Side-chain changes in a minibinder against a Sphingobacteriaceae Hpt domain

The target was an Hpt domain-containing protein from Sphingobacteriaceae, possibly represented here by a single domain. Its site was a mostly helical surface of methionines, leucines and aromatic rings, bordered by charged residues and a short loop.

Target sequence: MINPAKSKEDLDLSYLKEMSGDSAEFMIEMLDTLVEQIPVYLEDLQKAVDAKDWKAASEFAHKVKPTFYYVGREDIRDYVQLIERNAKEGIDVHNIPKVLAEIKEELKIILQQVGKSKAELQKQL

Starting binder, 93 residues: PPPTLEEAERRVERVEEAIRNLERWIRALREFRDEVRAVAEAGEDPGGVPPNRGLPPDEAEPSLEWAGIWHAHLLRVLAEAEEELRRARERAA

In silico complex, binder last:
Amino acid sequence: MINPAKSKEDLDLSYLKEMSGDSAEFMIEMLDTLVEQIPVYLEDLQKAVDAKDWKAASEFAHKVKPTFYYVGREDIRDYVQLIERNAKEGIDVHNIPKVLAEIKEELKIILQQVGKSKAELQKQL
Amino acid sequence: PPPTLEEAERRVERVEEAIRNLERWIRALREFRDEVRAVAEAGEDPGGVPPNRGLPPDEAEPSLEWAGIWHAHLLRVLAEAEEELRRARERAA
């Protein structure tokens, strides 16, 4: 279930902070990569879902899943895992387009939150 | 304005430190991935491997792929920072 409180808070970037050694410059690079790549993976996932190519859908979901952990949105990561599992197992595949639409709507909010976090990091440079 | 010599030197040092930190993280992720694989190869449920710093076992491999992307980016950033340092040395000479 998407957690509406998470949509209104600043992102929890503690995982990226540890990975980066608290480097603001590197954190900005990591966030830029995520902003660029997550939409590409979700569009590829959408194409796979539209084509009912459940093997490809499971593979794209698998690859993008940890990015939502990196931005502190484990609730979205769990939705991606639901898509991955259901596509792989052929369970409730009729619901996958709705779940993906919900993820894509929440991504818009996450991208705004990333922009805010980047602006704060840029002040440290 | 172009960076001073001191600013260019400091940037190279920061990028090098970020690379060292990421390489330590990649080594830890590889060890975690290898543990997950070993459990699976033994016929056990790899989902039973405890999370590594919160990261679930099935995410070890895709996390290594993301870390690889960032590592390649940092190597490019280092090359740019080293070029700027060379230019700053020429300006200061």

All structures were computed, and every effect described reflects how a structure prediction model rated the interface, with nothing measured. Below, target residues are identified as such, and all others belong to the binder.

Initially, binder helix 1 lay along target Tyr15, Met19 and Phe26, and the following loop met target Tyr69. Helix 2 paired Asp58 and Glu59 with target Lys65 and Arg77, respectively, and set Trp66 and Trp70 against the hydrophobic patch around target Leu34.

1. With p.Leu55Phe/p.Val77Leu, predicted affinity fell below that of the start, which remained the running best. In the loop, Phe55 kept leucine's contact with target Tyr69 and added target Pro66 and Tyr70, while Leu77 in helix 2 leaned on target Glu25. However, Arg14 lost its salt bridge to that glutamate and Trp25 its hydrogen bond to target Tyr15. The added bulk may have unsettled helix 1.

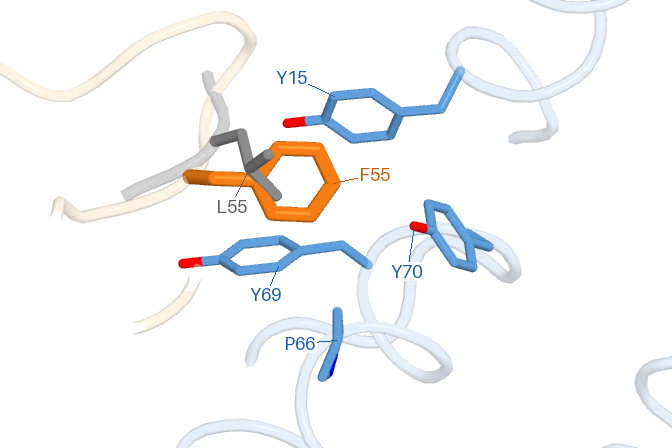
The p.Leu55Phe change, with the old side chain gray, the new one orange, and target Tyr15, Pro66, Tyr69 and Tyr70 blue. These views use one predicted model apiece and draw its polar contacts as dashes; some don't hold up in repeat predictions, and the text doesn't count them.

2. The variant p.Arg53Phe/p.Trp70Tyr was far less likely to bind, by the model. Tyrosine at binder position 70 lacked tryptophan's hydrogen bond to target Thr33 and its reach to target Met19, Phe26 and Leu34. Loop residue 53 exchanged a backbone hydrogen bond to target Tyr69 for contact with target Tyr15. A phenol may have suited the hydrophobic patch poorly, though either change could have been responsible.

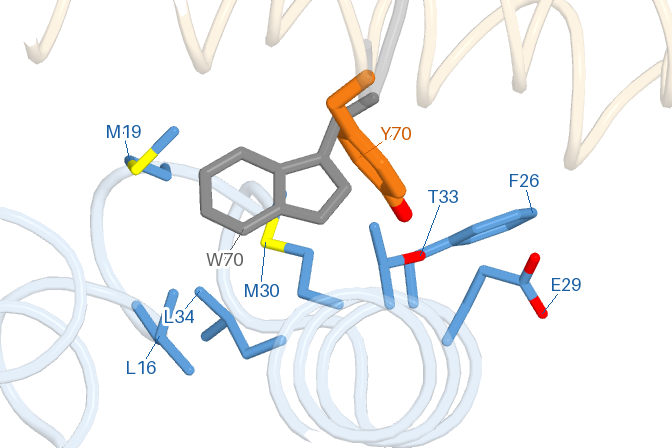
The p.Trp70Tyr change among target Met19, Glu29, Met30, Thr33 and Leu34.

3. Predicted affinity rose with p.Asn21Ser/p.Ile69Gln/p.Leu74Phe, which became the running best. In helix 2, Gln69 hydrogen-bonded to target Gln37, whereas isoleucine had only grazed target Thr33, and Phe74 added target Met30 to leucine's contact with target Phe26. Ser21 in helix 1 sat more lightly near target Gly21 than asparagine had. The paired amides and broader ring were plausible contributors, but neither was tested alone.

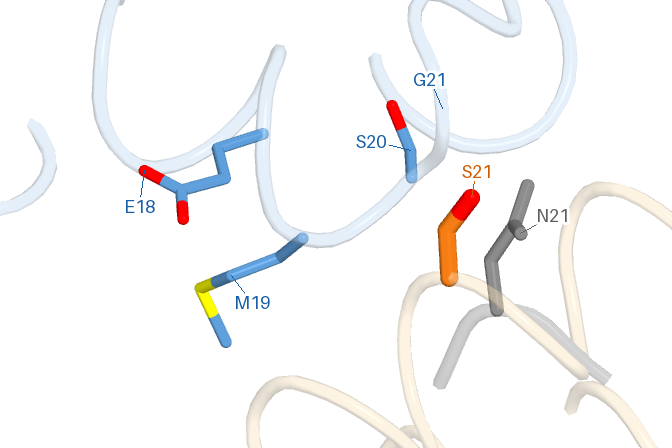
The p.Asn21Ser change beside target Glu18, Met19, Ser20 and Gly21.

4. After p.Val15Ser/p.Ala67Ile/p.Phe74Gln, predicted affinity fell sharply. Ser15 in helix 1 gave up valine's contact with target Phe26, and Gln74 lost target Met30 while hydrogen-bonding to target Glu29. Ile67 in helix 2 met target Met19 more fully than alanine had. Thinner hydrophobic cover around target Phe26 probably outweighed the gains, and the salt bridge from Arg11 to target Glu25 also disappeared.

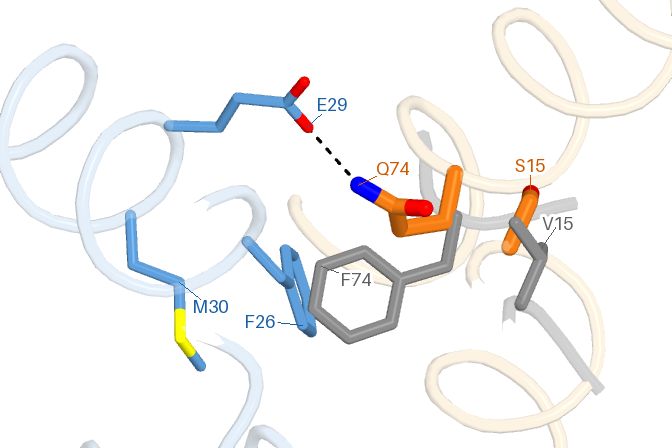
The p.Phe74Gln and p.Val15Ser changes with target Phe26, Glu29 and Met30.

5. On its own, p.Val15Ala left predicted affinity about level and was not retained. Alanine still touched target Phe26, suggesting that a small nonpolar group was enough at this position.

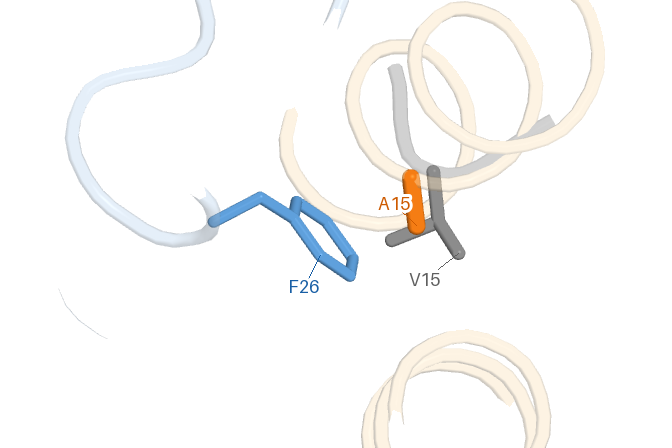
The p.Val15Ala change next to target Phe26.

6. The combination p.Val15Ala/p.Glu59Asp/p.Gln69His was about as likely to bind as the running best, by the model, and did not replace it. Ala15 again met target Phe26, and Asp59 preserved glutamate's salt bridges to target Lys65 and Arg77, so a shorter acid appeared adequate. His69 lost the hydrogen bond to target Gln37, perhaps offset by new backbone hydrogen bonds elsewhere.

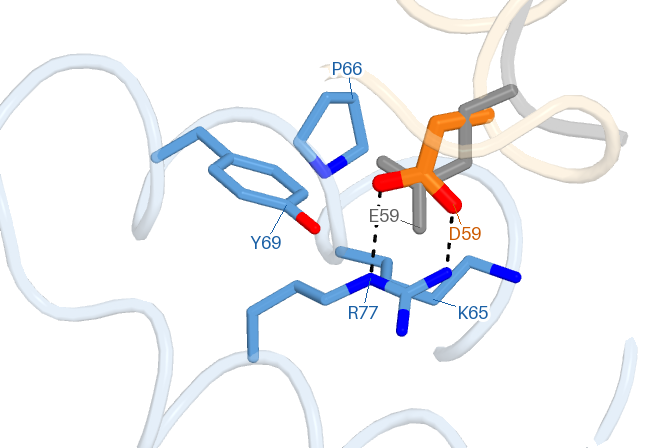
The p.Glu59Asp change with target Lys65, Pro66, Tyr69 and Arg77.

7. The changes p.Pro56Leu/p.His73Ile raised predicted affinity, and both were carried forward. Ile73 in helix 2 stayed against target Glu29 without histidine's hydrogen bond. Loop residue 56 left target Tyr69 and merely brushed target Arg77 and Gln81, but Arg53 and Gly54 gained backbone hydrogen bonds to target Tyr69 and Arg77, respectively. Removing proline may have let the loop settle, since the new side chains' own contacts explained little.

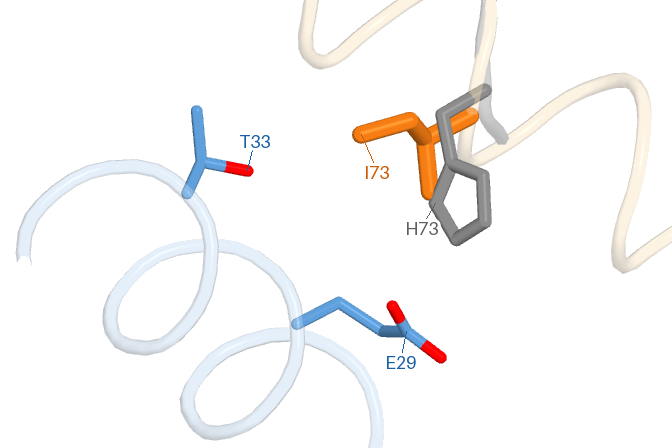
The p.His73Ile change near target Glu29 and Thr33.

8. By the model, p.Leu55Ile/p.Gln69Asn/p.Trp70Leu was less likely to bind. Of the broad patch that tryptophan had covered, Leu70 retained only target Met30, and the shorter Asn69 no longer reached target Gln37. Ile55 kept target Tyr69 and added target Tyr15. Lost reach along helix 2 seemed the likeliest cause, although the changes were not separated.

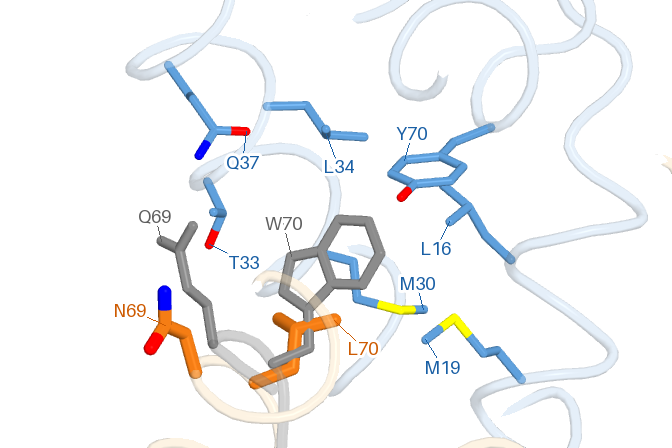
The p.Trp70Leu and p.Gln69Asn changes facing target Met19, Met30, Thr33 and Gln37.

9. The single change p.Glu59Tyr brought a large fall in predicted affinity. Tyrosine still lay against target Lys65 and Arg77 but could not form glutamate's salt bridges, and Gly54 lost its backbone hydrogen bond to that arginine. Together with the tolerance of aspartate, this pointed to a need for negative charge opposite these basic residues.

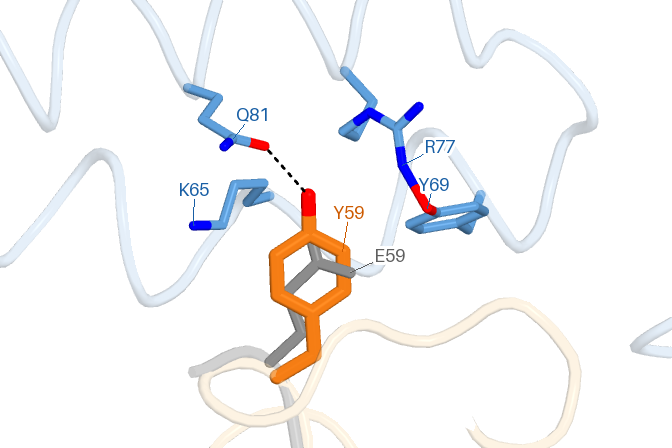
The p.Glu59Tyr change with target Lys65, Tyr69, Arg77 and Gln81.

10. With p.Ala18Ser/p.Arg53Glu/p.Leu55Phe, predicted affinity hardly moved, and the running best stood. Ser18 in helix 1 stayed on target Phe26 and added a hydrogen bond to the backbone of target Ser20, while Phe55 gained target Tyr70. Glu53 kept the backbone hydrogen bonds but lost arginine's salt bridge to target Glu18, and Trp70 lost its bond to target Thr33. Gains and losses may have cancelled.

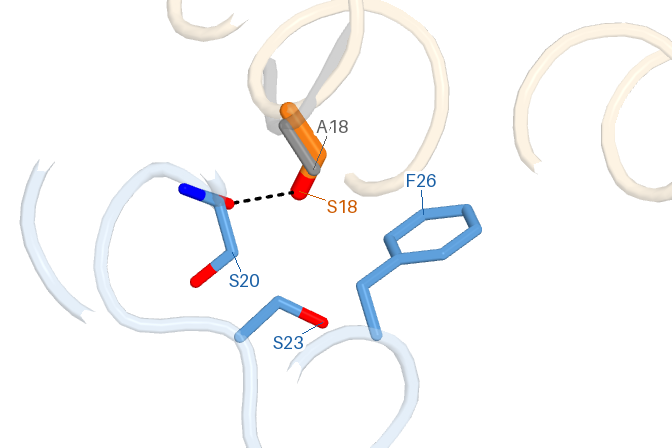
The p.Ala18Ser change beside target Ser20, Ser23 and Phe26.

11. Predicted affinity fell with p.Trp66Ser. The indole had spread from helix 2 over target Thr33, Leu34, Gln37, Tyr41, Pro66 and Thr67 and hydrogen-bonded to the backbone of target Lys63. Serine made only glancing contact with target Tyr70, and was presumably too small to fill the space between these target helices.

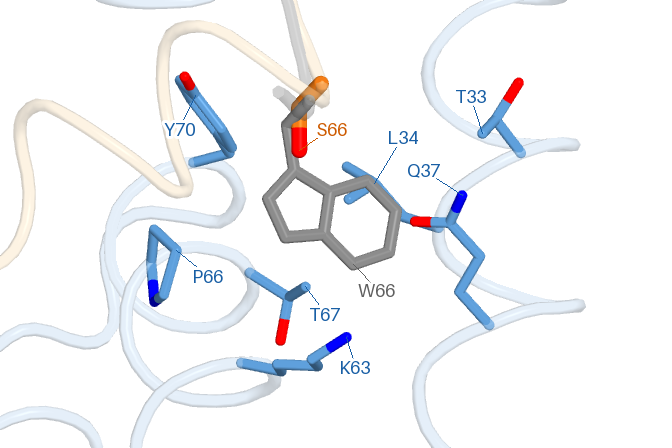
The p.Trp66Ser change among target Thr33, Leu34, Gln37, Lys63 and Tyr70.

12. The variant p.Trp70Met was more likely to bind, by the model, and became the running best. Methionine held target Met19, Met30 and Thr33 but gave up tryptophan's other contacts and its hydrogen bond. Meanwhile, Ser21 gained hydrogen bonds to the backbone of target Glu18, Met19 and Gly21, and Arg53 lost polar contacts. A flexible, unbranched side chain may have let the binder seat better while reaching farther than leucine had.

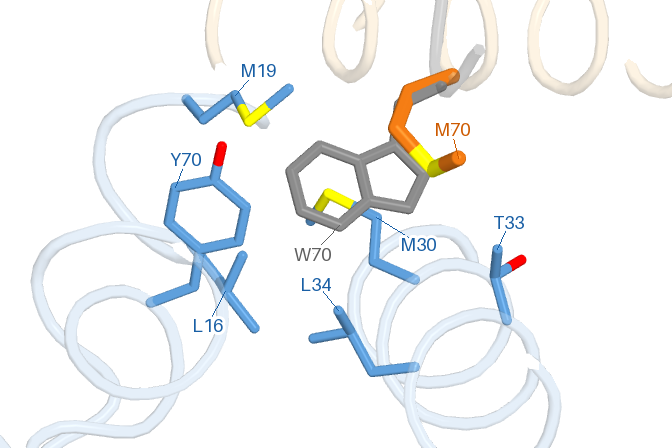
The p.Trp70Met change among target Leu16, Met19, Met30, Thr33 and Leu34.

13. Introducing p.Gly54Ile/p.Phe74Ile lowered predicted affinity. In the loop, Ile54 kept the backbone hydrogen bond to target Arg77 and added contacts with target Tyr15, Tyr69 and Glu74. Ile74 retained target Phe26 but lost target Ser20 and Met30, and Ser21 lost part of its hydrogen bonding. The extra loop contacts apparently could not make up for these losses.

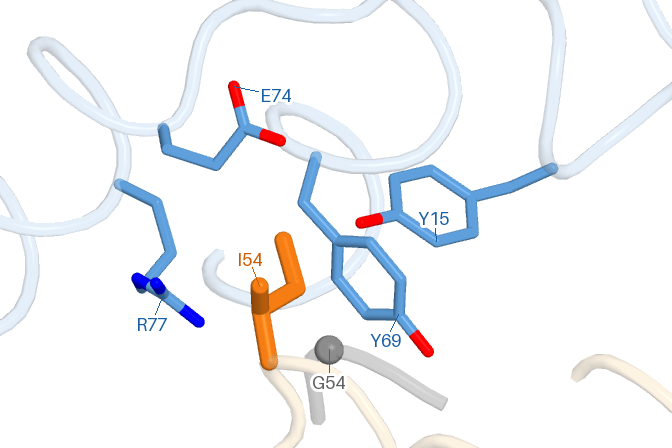
The p.Gly54Ile change with target Tyr15, Tyr69, Glu74 and Arg77.

14. The model made p.Leu29Ile/p.Leu56Ile/p.Glu59Thr less likely to bind. Thr59 replaced the salt bridge to target Arg77 with a hydrogen bond, and Ile56 drew back from the same arginine. Residue 29 in helix 1 remained marginal to the interface, while Ser21 lost its bonds to the target backbone. The result fitted a preference for an acid at position 59 without isolating it.

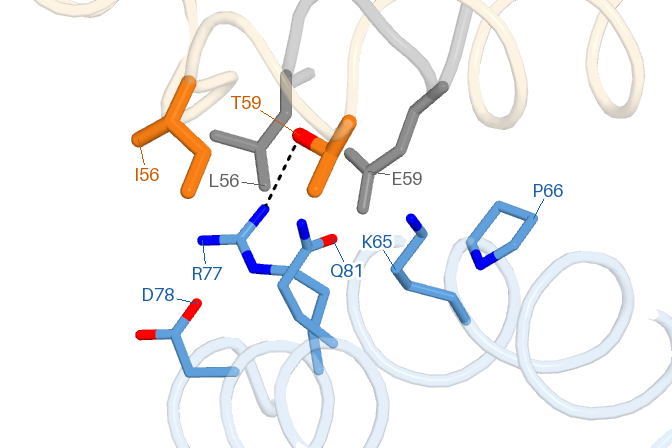
The p.Glu59Thr and p.Leu56Ile changes near target Lys65, Pro66, Arg77 and Asp78.

15. For p.Ser63Glu/p.Trp66Phe, predicted affinity fell steeply. Phe66 preserved much of the hydrophobic contact but could not make the hydrogen bond that tryptophan now formed with target Gln37. Glu63 in helix 2 kept serine's hydrogen bond to target Tyr70 and added one to target Tyr15, yet Ser21, Leu22 and Met70 all lost interactions with target Met19. Either the missing donor or a larger, charged residue among the tyrosines could have been costly.

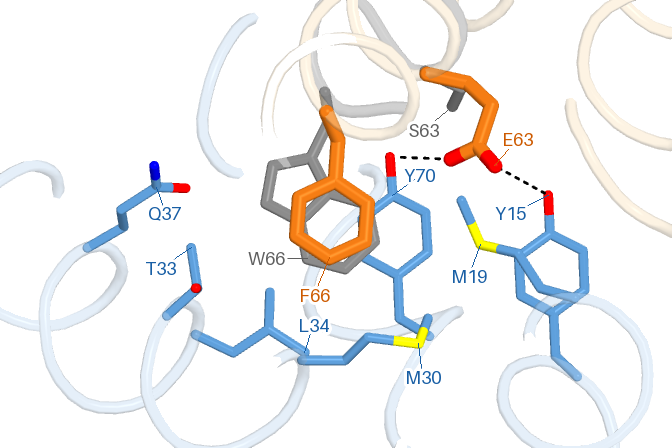
The p.Trp66Phe and p.Ser63Glu changes with target Tyr15, Met19, Leu34, Gln37 and Tyr70.

16. The pair p.Ser21Asp/p.Phe74Tyr reduced predicted affinity. Asp21 touched target Gly21 but lacked serine's hydrogen bonds, as expected for a carboxylate, which cannot donate to backbone carbonyls. Tyr74 stayed on target Phe26 but traded target Ser20 and Met30 for target Glu29, perhaps because its hydroxyl favored more polar surroundings. Either change might have accounted for the fall.

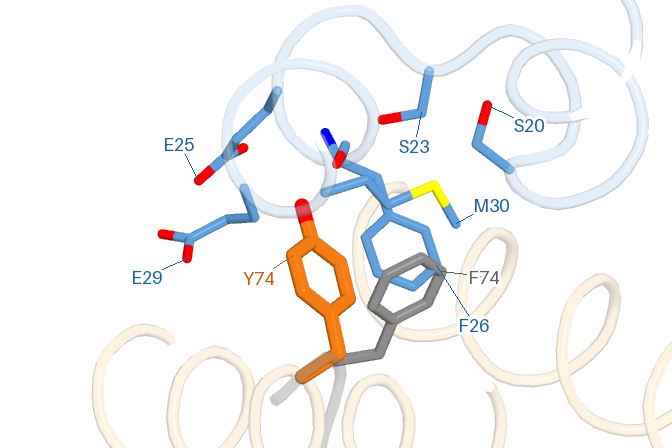
The p.Phe74Tyr change beside target Ser20, Phe26, Glu29 and Met30.

17. With p.Leu56Met/p.Glu65Val, the design was less likely to bind, by the model. Leu56 had rested against target Arg77, and Glu65 in helix 2 had formed a salt bridge with target Lys63. Neither replacement held a steady contact, and Ser21 again lost its bonds to the target backbone. These flanking interactions therefore seemed to matter, at least collectively.

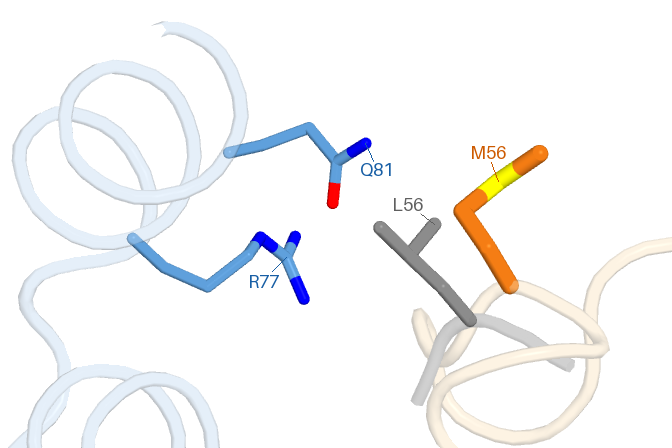
The p.Leu56Met change near target Arg77 and Gln81.

18. Predicted affinity was essentially unchanged by p.Ala18Ser/p.Trp66Tyr/p.Gln69Met, which was not adopted. Tyr66 covered much of tryptophan's patch and hydrogen-bonded to the backbone of target Met30 instead of to target Gln37. Met69 lay against that glutamine without the former hydrogen bond, and Ser18 again bonded to the backbone of target Ser20. Another aromatic donor thus appeared acceptable at position 66, at least in this company.

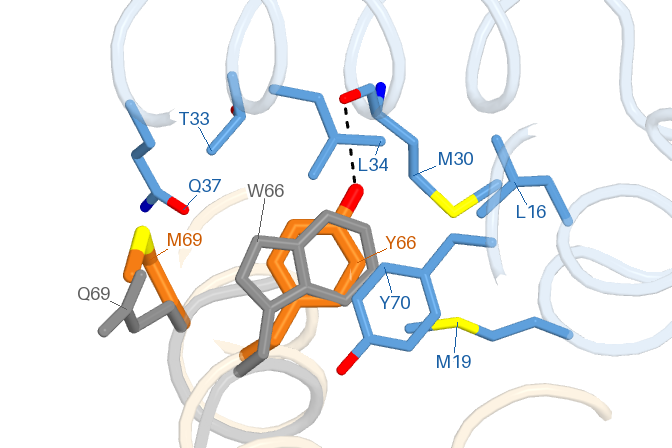
The p.Trp66Tyr and p.Gln69Met changes facing target Met19, Met30, Leu34 and Gln37.

19. The variant p.Asp58Tyr/p.Gln69Leu was much less likely to bind, by the model. Early in helix 2, Tyr58 met target Gln81, abandoning aspartate's contact with target His62 and its salt bridge to target Lys65. Leu69 could not hydrogen-bond to target Gln37, and Ser21 lost its bonds to the target backbone. These losses apparently outweighed any relief from removing a negative charge near target Glu84.

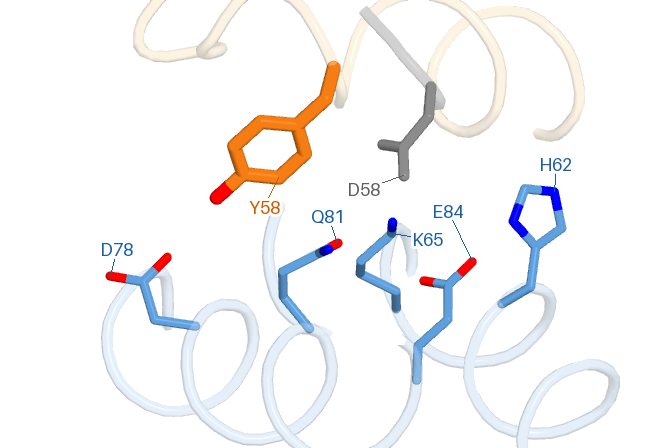
The p.Asp58Tyr change with target His62, Lys65, Gln81 and Glu84.

The best design overall was variant 12, carrying p.Asn21Ser/p.Pro56Leu/p.Ile69Gln/p.Trp70Met/p.His73Ile/p.Leu74Phe. Its interface was modelled with confidence, and its predicted affinity was far above that of the start.

Final sequence: PPPTLEEAERRVERVEEAIRSLERWIRALREFRDEVRAVAEAGEDPGGVPPNRGLLPDEAEPSLEWAGQMHAIFLRVLAEAEEELRRARERAA

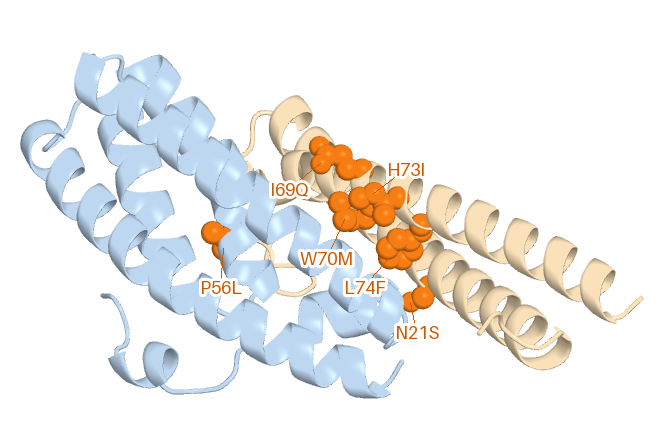
The final complex, with the target pale blue, the binder pale orange and the side chains that differ from the start as orange spheres.

Taken together, the predictions favored a well-fitted hydrophobic center on binder helix 2, facing target Met19, Phe26, Met30 and Leu34. Position 66 did best with an aromatic hydrogen-bond donor, either tryptophan or, in one combination, tyrosine. At position 70, methionine outperformed tryptophan despite touching less of the target. Phenylalanine was the apparent preference at position 74, where it spanned target Phe26 and Met30, and valine or alanine sufficed at position 15.

Around that center, the predictions favored complementary polar groups, most clearly an acid at position 59 opposite target Lys65 and Arg77. Combined changes gave less direct support for Asp58 and Glu65 opposite the target's lysines, Leu56 in the loop, and Ser21 against the backbone from target Glu18 to Gly21. Gln69 suited target Gln37 but appeared replaceable by histidine or methionine.

The clearest things to avoid, by the model, were removing the charge at position 59 and shrinking position 66 to serine. Variants with tyrosine or leucine at 70, or with glutamine, isoleucine or tyrosine at 74, also fared worse, though always alongside other changes. Extra bulk at loop positions 54 and 55 brought no predicted benefit in the combinations tried, so the predictions favored preserving the central fit and its flanking salt bridges over simply adding contacts.